Scientist: The target is an HTH gntR-type domain-containing protein from Veillonella: MGKQEEYHLNSIDSIGRLPLSEQVYVTLKQAILTGALKPQVKLNEVKIAEQLNVSATPVREAFRKLAKDNLVVIKPWKGVTVKGYTPEEIIGMYQCREVMEGLGARLCAELCTAEQLEELQALCDAGSATTDAEERVQINSRFHTLISFFSNNERVMDYLGEFREMVNRDMYISTMDQARTDSCNREHAEIMAAIRNHDGEAAEQAMRKHIRNAFVFKKAHADLRAKKFGV

The starting minibinder is: DEIRREADRIYDELFRRPELRDFAFLLYFLVMNGRLTYGALVDLNQFLYFDIGREYRRRGRWREFRRIDRRVDRLMEAYLRR

Computed backbone of the complex, before any changes:
Amino acid sequence: MGKQEEYHLNSIDSIGRLPLSEQVYVTLKQAILTGALKPQVKLNEVKIAEQLNVSATPVREAFRKLAKDNLVVIKPWKGVTVKGYTPEEIIGMYQCREVMEGLGARLCAELCTAEQLEELQALCDAGSATTDAEERVQINSRFHTLISFFSNNERVMDYLGEFREMVNRDMYISTMDQARTDSCNREHAEIMAAIRNHDGEAAEQAMRKHIRNAFVFKKAHADLRAKKFGV
Amino acid sequence: DEIRREADRIYDELFRRPELRDFAFLLYFLVMNGRLTYGALVDLNQFLYFDIGREYRRRGRWREFRRIDRRVDRLMEAYLRR
């Protein structure tokens, strides 16, 4: 049997001082997030243990952590699969994302302190200034995360936390197109201007427009996403 | 080398606190094994805010949380400049 042909995984260092289960967890998580393990791929505990040269126990422990992160689904008697979404699920997630991130932006604009405002402005400026696509993803992710955090609404944070991995992957795809990168920067500036003015209604509408545009781009460039992440 | 020493100091400080152990461990592992990618940086930041920062804010310890966040940000920035 071709034991190593199903998975594209980095090796782990079993001699390291860190627990094997955490090393397996990080290795699998990175493989999922980079697209080396595609959505809906079945993860066989025994085959992964053999490929990584560990016992099944640390692999099983890593699977439970990945399930807690919403990166895999563990089904009794069916095994473990990389979490994936149907087109219908993605549409619904973007509709809800639009409303929830819009509410987050509104509340952020109404509640933010001067220090928080300066921090958000610095991220917005850095995102526009950077020429490194991967750095831009990190900056953009932090910008959205802080807006939601500064909304001080646990329901907003609960919702966005559940789907944050899907959103992060979509942010990367937008950096592959310069026109979308330019429009994203402008949309962030509009959100930031509304937040700076403490205008909750304008901030909500600017964020909702931004999320709608992100979804339109995602649909138009499904081939880029399929090549990178398999969906 | 400076990055690895700072990661080690952050680990020693944070690991003693049960609520920070998983974060400290993950950060340490990624830095020390040269596996800190931009995807991992995004994950670390979101772990910090979605899973830790909310609890610190709820308990009135958000100033302490912000100190941790700034220190981690400096480490990540230094890593990116290498």

All structures and binding effects here are computed, and would need experiments to confirm them.

For the first round, does Y49W in the binder damage binding?

Colleague: It does; predicted binding suffers badly. Y49, on the binder's third helix, rests against the target's T145, L146 and F149, and with tryptophan no reliable complex emerges. The larger ring probably doesn't fit. The starting design remains our template, the best so far, on which each new mutation is made.

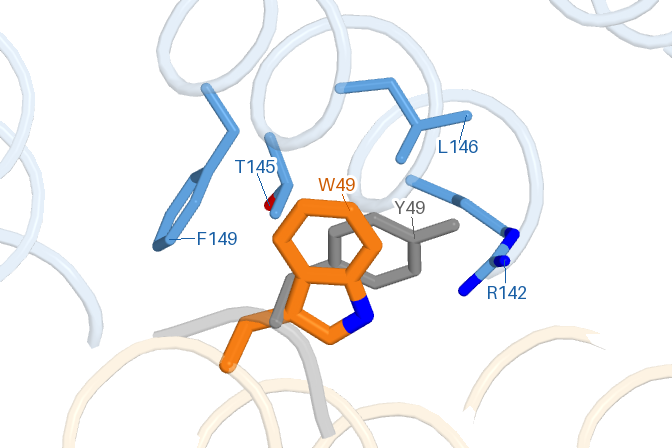
Y49W, with the old side chain gray, the new one orange, and target residues R142, T145, L146 and F149 blue. The close-ups each come from a single predicted structure, whose polar contacts are dashed; the description keeps to bonds found in a majority of the models.

Scientist: Do D22E and R57I together make it bind better?

Colleague: No, it is predicted to bind far worse, with no dependable placement. Binder R57 hydrogen-bonds to the target's N152 and F149 backbone and pairs with its E154, none of which an isoleucine side chain can do. D22E keeps a negative charge near target E22. Losing the arginine's bonds is a plausible cause, but the two mutations aren't separated.

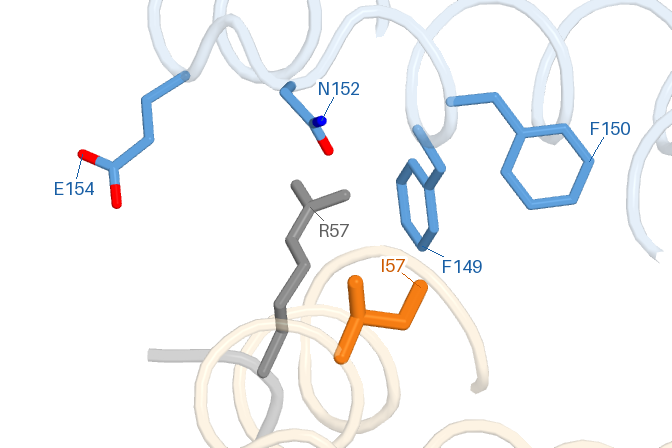
R57I beside target F149, F150, N152 and E154.

Scientist: Does F50S with D51S raise, lower or preserve binding?

Colleague: It lowers predicted binding sharply, leaving the pose uncertain. Binder F50 nestles among target T145, M157, L160, G161 and R164, while its neighbour D51 forms a salt bridge with that arginine. Serines supply neither the hydrophobic bulk nor the charge, and either loss could matter.

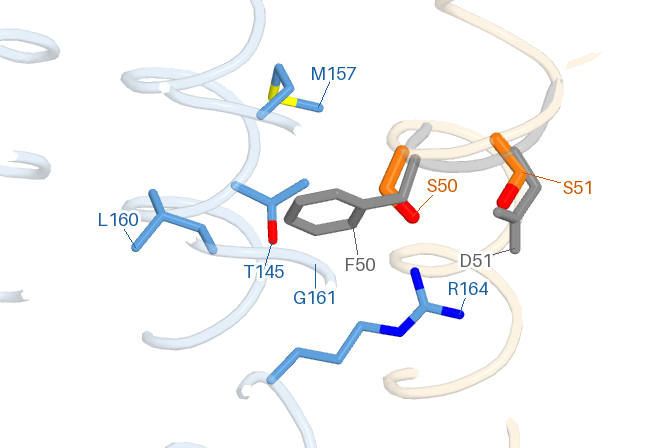
F50S and D51S laid onto the earlier design's pose, with target T145, M157, L160, G161 and R164.

Scientist: Is Y28N with F50D harmful?

Colleague: It is; modelled binding falls steeply, and the binder can't be placed with confidence. Its second helix gives up the Y28 ring that lay against target R17, and position 50 brings a charge to a largely hydrophobic patch. Both variants lacking F50 fare badly, which suggests that ring matters, though neither changes it alone.

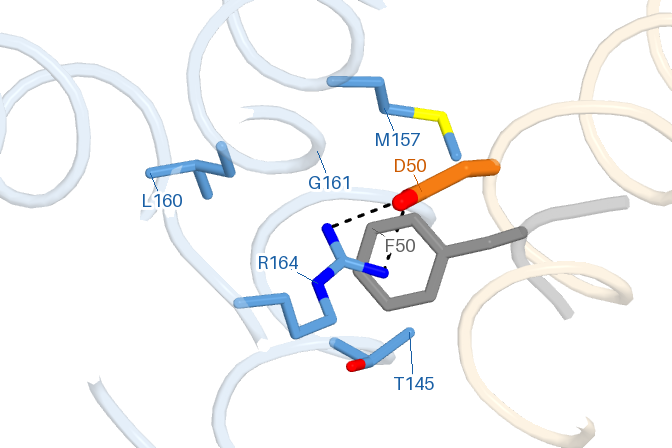
F50D among target T145, M157, L160, G161 and R164.

Scientist: Quick question: does F25Y improve binding?

Colleague: No, predicted binding stays about the same. Either ring on the second helix lies against target L18 and P19, although tyrosine loses the contact with target E22. The added hydroxyl seems to offer nothing, so the template keeps F25.

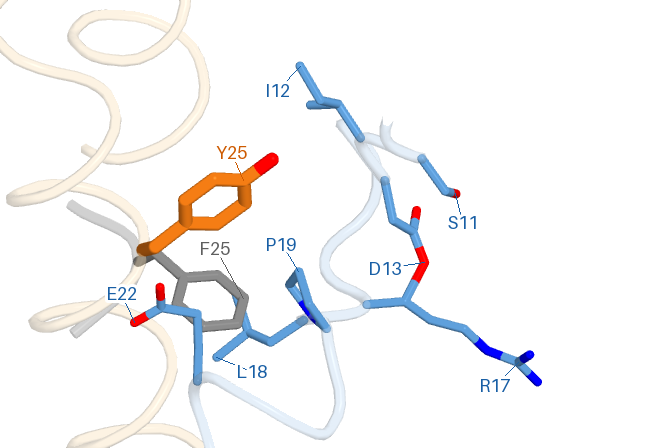
F25Y near target R17, L18, P19 and E22.

Scientist: Which way does D22W move binding?

Colleague: Down, in the prediction. Binder D22 sits near the like-charged target E22. Tryptophan removes that repulsion and touches target E22, Y25 and K65, so the contacts don't explain the decline. D22 stays.

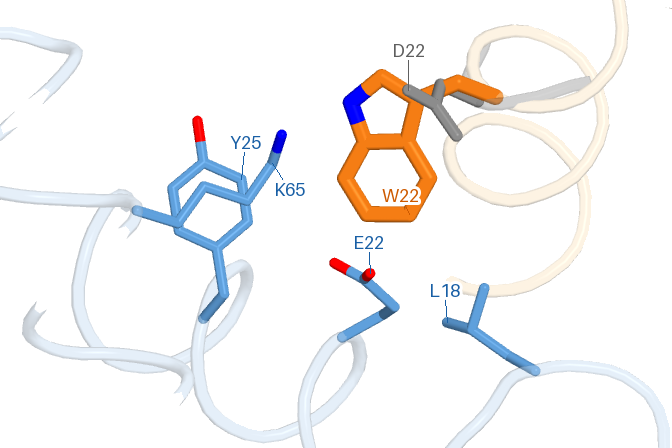
D22W beside target L18, E22, Y25 and K65.

Scientist: Does N45L weaken binding?

Colleague: It doesn't; computed binding is stable. Binder N45, on the third helix, hydrogen-bonds to target R142, whereas leucine leans on target S141, R142 and T145. Nearby, binder V42 loses contact with target Q138, and binder Q46 its hydrogen bond to S141. The gains and losses may cancel, and the template is unchanged.

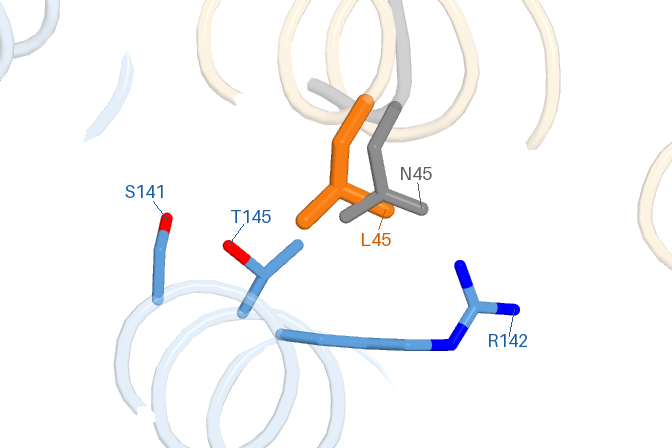
N45L with target S141, R142 and T145.

Scientist: Does G39L make it bind better?

Colleague: Yes, predicted binding goes up a great deal. Glycine at this point on the third helix has no lasting contact, while leucine reaches target L33 and T34. It probably covers hydrophobic surface that was left open, and leucine also favors a helix more than glycine does. Binder V42 loses touch with target N168, apparently at an acceptable cost. G39L joins the template.

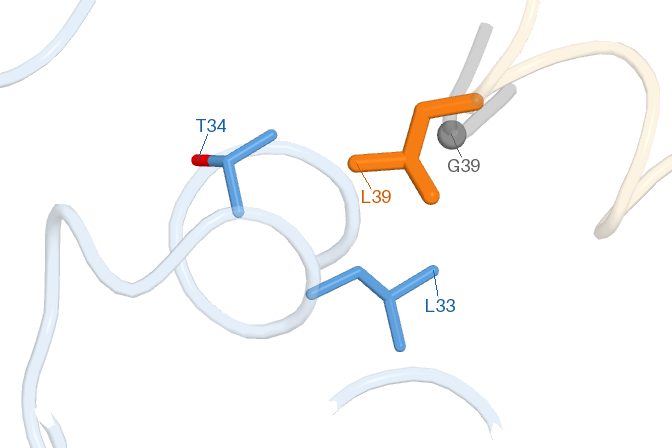
G39L beside target L33 and T34.

Scientist: On that template, does D73M raise, lower or preserve binding?

Colleague: It raises predicted binding. Binder D73, on the fourth helix, has a salt bridge with target R142, and methionine lies against that arginine instead. Binder N45 also shifts its hydrogen bond from R142 to target Q138. Since binder D69 already pairs with R142, nonpolar contact may be worth more here than another acid. D73M is carried forward.

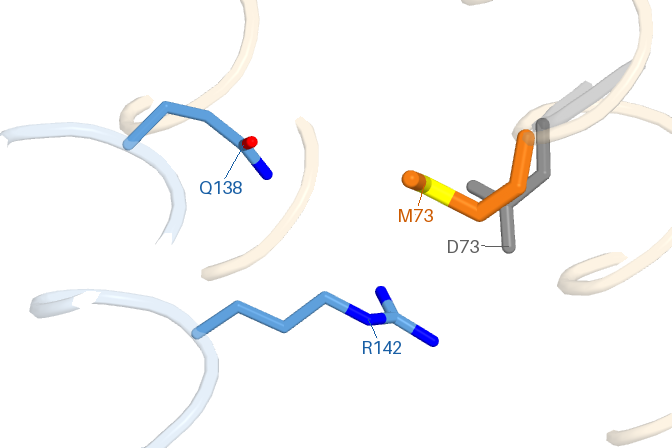
D73M with target Q138 and R142.

Scientist: Does Y38N damage binding?

Colleague: It doesn't; modelled binding holds steady. Like tyrosine, asparagine at the start of the third helix meets target E134, E135 and Q138, so the ring appears dispensable. Elsewhere, binder N45 switches back to target R142. With no clear gain, Y38 stays.

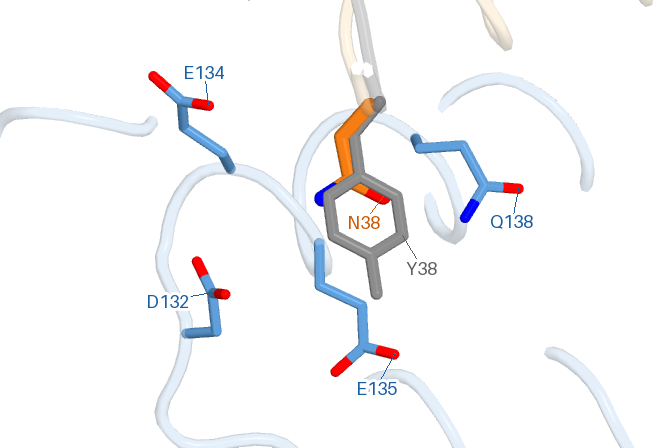
Y38N near target D132, E134, E135 and Q138.

Scientist: Do A40D and W62L together help?

Colleague: No, expected binding is about the same. Binder A40 only grazes target Q30, and aspartate hydrogen-bonds to it. On the fourth helix, W62 covers target F149 and F150, while leucine reaches just F149. The effects could offset each other or both be small. Neither mutation is adopted in this round.

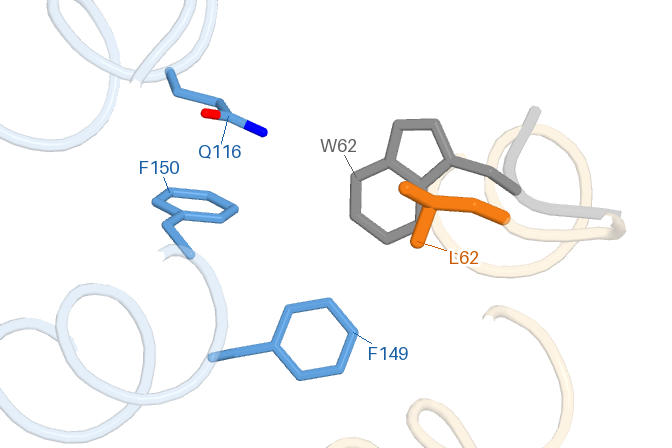
W62L beside target Q116, F149 and F150.

Scientist: What does D51I do to binding?

Colleague: It lowers it, by the prediction. The salt bridge with target R164 disappears, and isoleucine finds no consistent partner. Binder L39 also loses target T34, and binder R70 its pairing with target E115. A branched, nonpolar side chain may be a poor neighbour for R164. The template keeps D51.

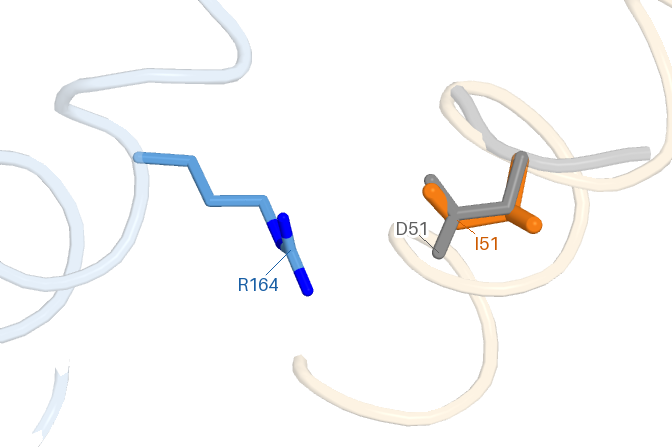
D51I next to target R164.

Scientist: Does combining L26Q with W62L hurt?

Colleague: It doesn't; predicted binding improves. Glutamine on the second helix touches target V26 just as leucine did, and L62 again keeps target F149 but not F150. Elsewhere, binder D22 gains a salt bridge with target K65, and binder F25 and D43 gain contact with target E22 and L33, respectively. A small adjustment of the fit may be responsible. The earlier neutral pairing of W62L hints at a role for L26Q, but neither is tested alone. Both enter the template.

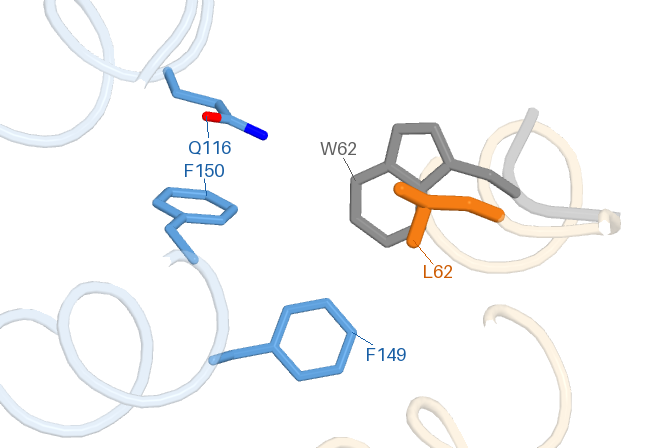
W62L, here paired with L26Q, near target Q116, F149 and F150.

Scientist: Does Y28P strengthen binding?

Colleague: No, it is predicted to bind far worse. In this template, Y28 rests on target I15 and L18 and hydrogen-bonds to target R17. Proline maintains none of this and probably distorts the second helix, since it lacks a backbone amide hydrogen. Binder D8 also loses its salt bridge with R17, and binder R35 its bond to the backbone of target S11. Y28 is retained.

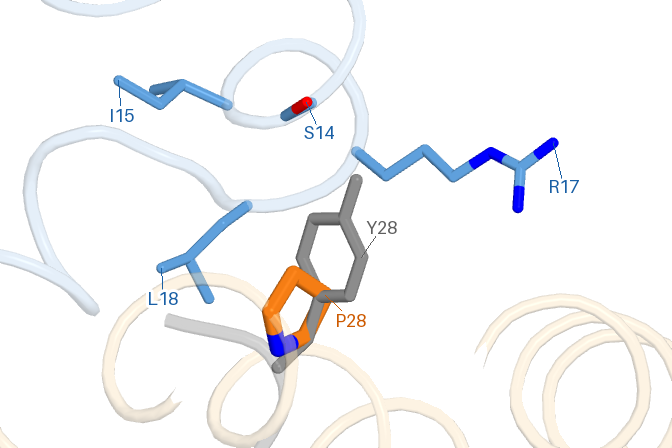
Y28P with target S14, I15, R17 and L18.

Scientist: Does D51Q with R81K raise, lower or preserve binding?

Colleague: It preserves computed binding. Lysine, near the end of the fourth helix, keeps the salt bridge with target E135. Glutamine at 51 hardly reaches target R164, but binder D43 now pairs with that arginine. This compensation, or glutamine's polarity, may explain the contrast with isoleucine. The template stays as it is.

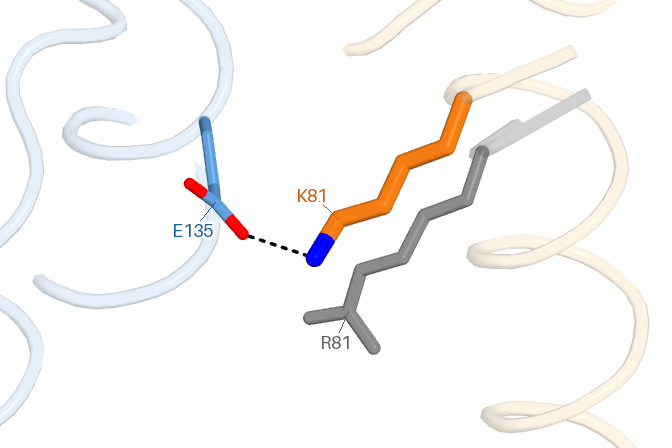
R81K beside target E135.

Scientist: Is N45D damaging?

Colleague: It isn't; predicted binding is stable. Here binder N45 only brushes target R142 and T145, and aspartate forms a salt bridge with R142. That arginine already has an acidic partner, so another may add little. Asparagine, leucine and aspartate all seem acceptable, and N45 stays.

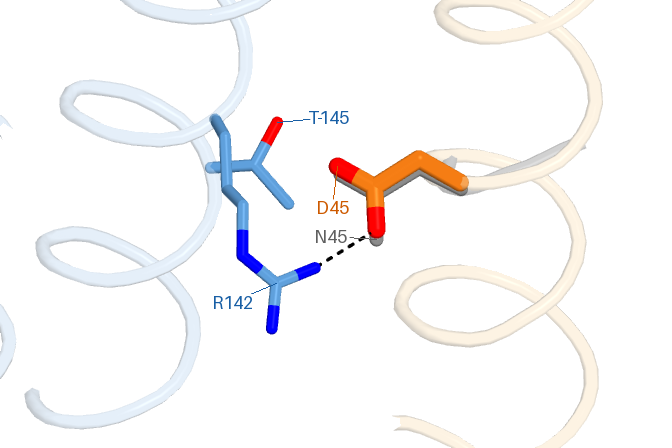
N45D near target R142 and T145.

Scientist: Does F47M make it bind better?

Colleague: No, modelled binding is about the same. Binder F47, on the third helix, makes only glancing contact with target R164, and methionine merely skims target K29 and R164. The position looks peripheral, and the mutation isn't kept.

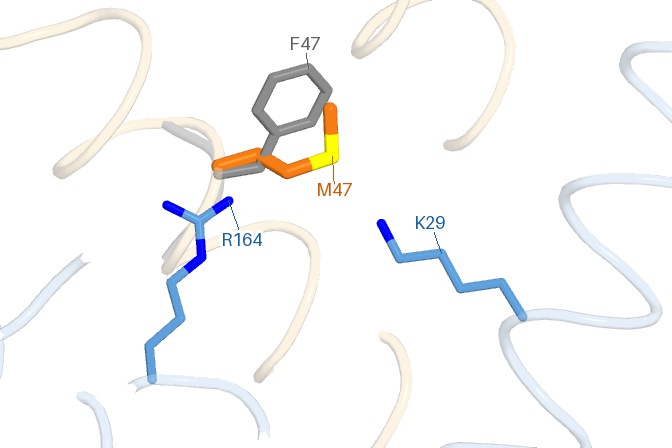
F47M with target K29 and R164.

Scientist: Which design is best overall?

Colleague: The one carrying L26Q, G39L, W62L and D73M. It is predicted to bind far better than the starting design, with a confidently modelled interface. Its sequence is: DEIRREADRIYDELFRRPELRDFAFQLYFLVMNGRLTYLALVDLNQFLYFDIGREYRRRGRLREFRRIDRRVMRLMEAYLRR

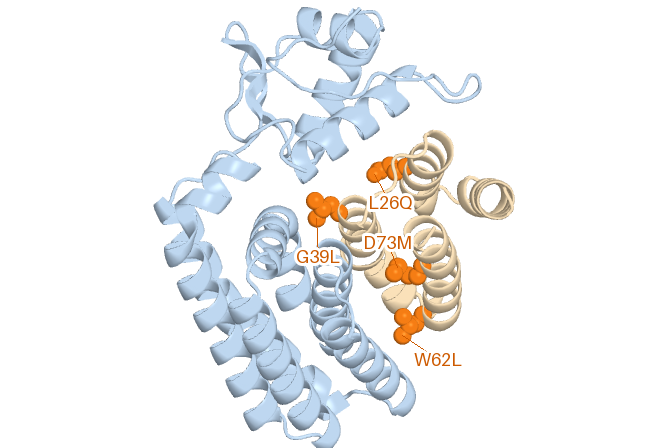
The whole final complex, with the target pale blue, the binder pale orange, and side chains that differ from the start as orange spheres.

Scientist: So what does this target want from a binder?

Colleague: The predictions favor a third helix with well-fitted hydrophobic side chains: leucine at 39 near target T34, tyrosine at 49 against target T145, L146 and F149, and probably phenylalanine at 50 beside target M157 and L160. Polar contacts surround them. Binder Q46 bonds to target S141 and N168, binder R54 and R57 pair with target E154, and position 51 suits an acidic or polar residue facing target R164.

On the second helix, they favor Y28 against the target's loop from I15 to L18, accept either phenylalanine or tyrosine at 25, and keep D22 near target K65. On the fourth, they prefer methionine to aspartate at 73, against target R142, and favor L62 when it comes with Q26. Binder positions 38, 45 and 47 tolerate the substitutions tried.

They disfavor tryptophan at 22 or 49, proline at 28, isoleucine at 51, and the paired mutations that remove F50 or R57. An extra salt bridge or a larger side chain does not in itself improve predicted binding.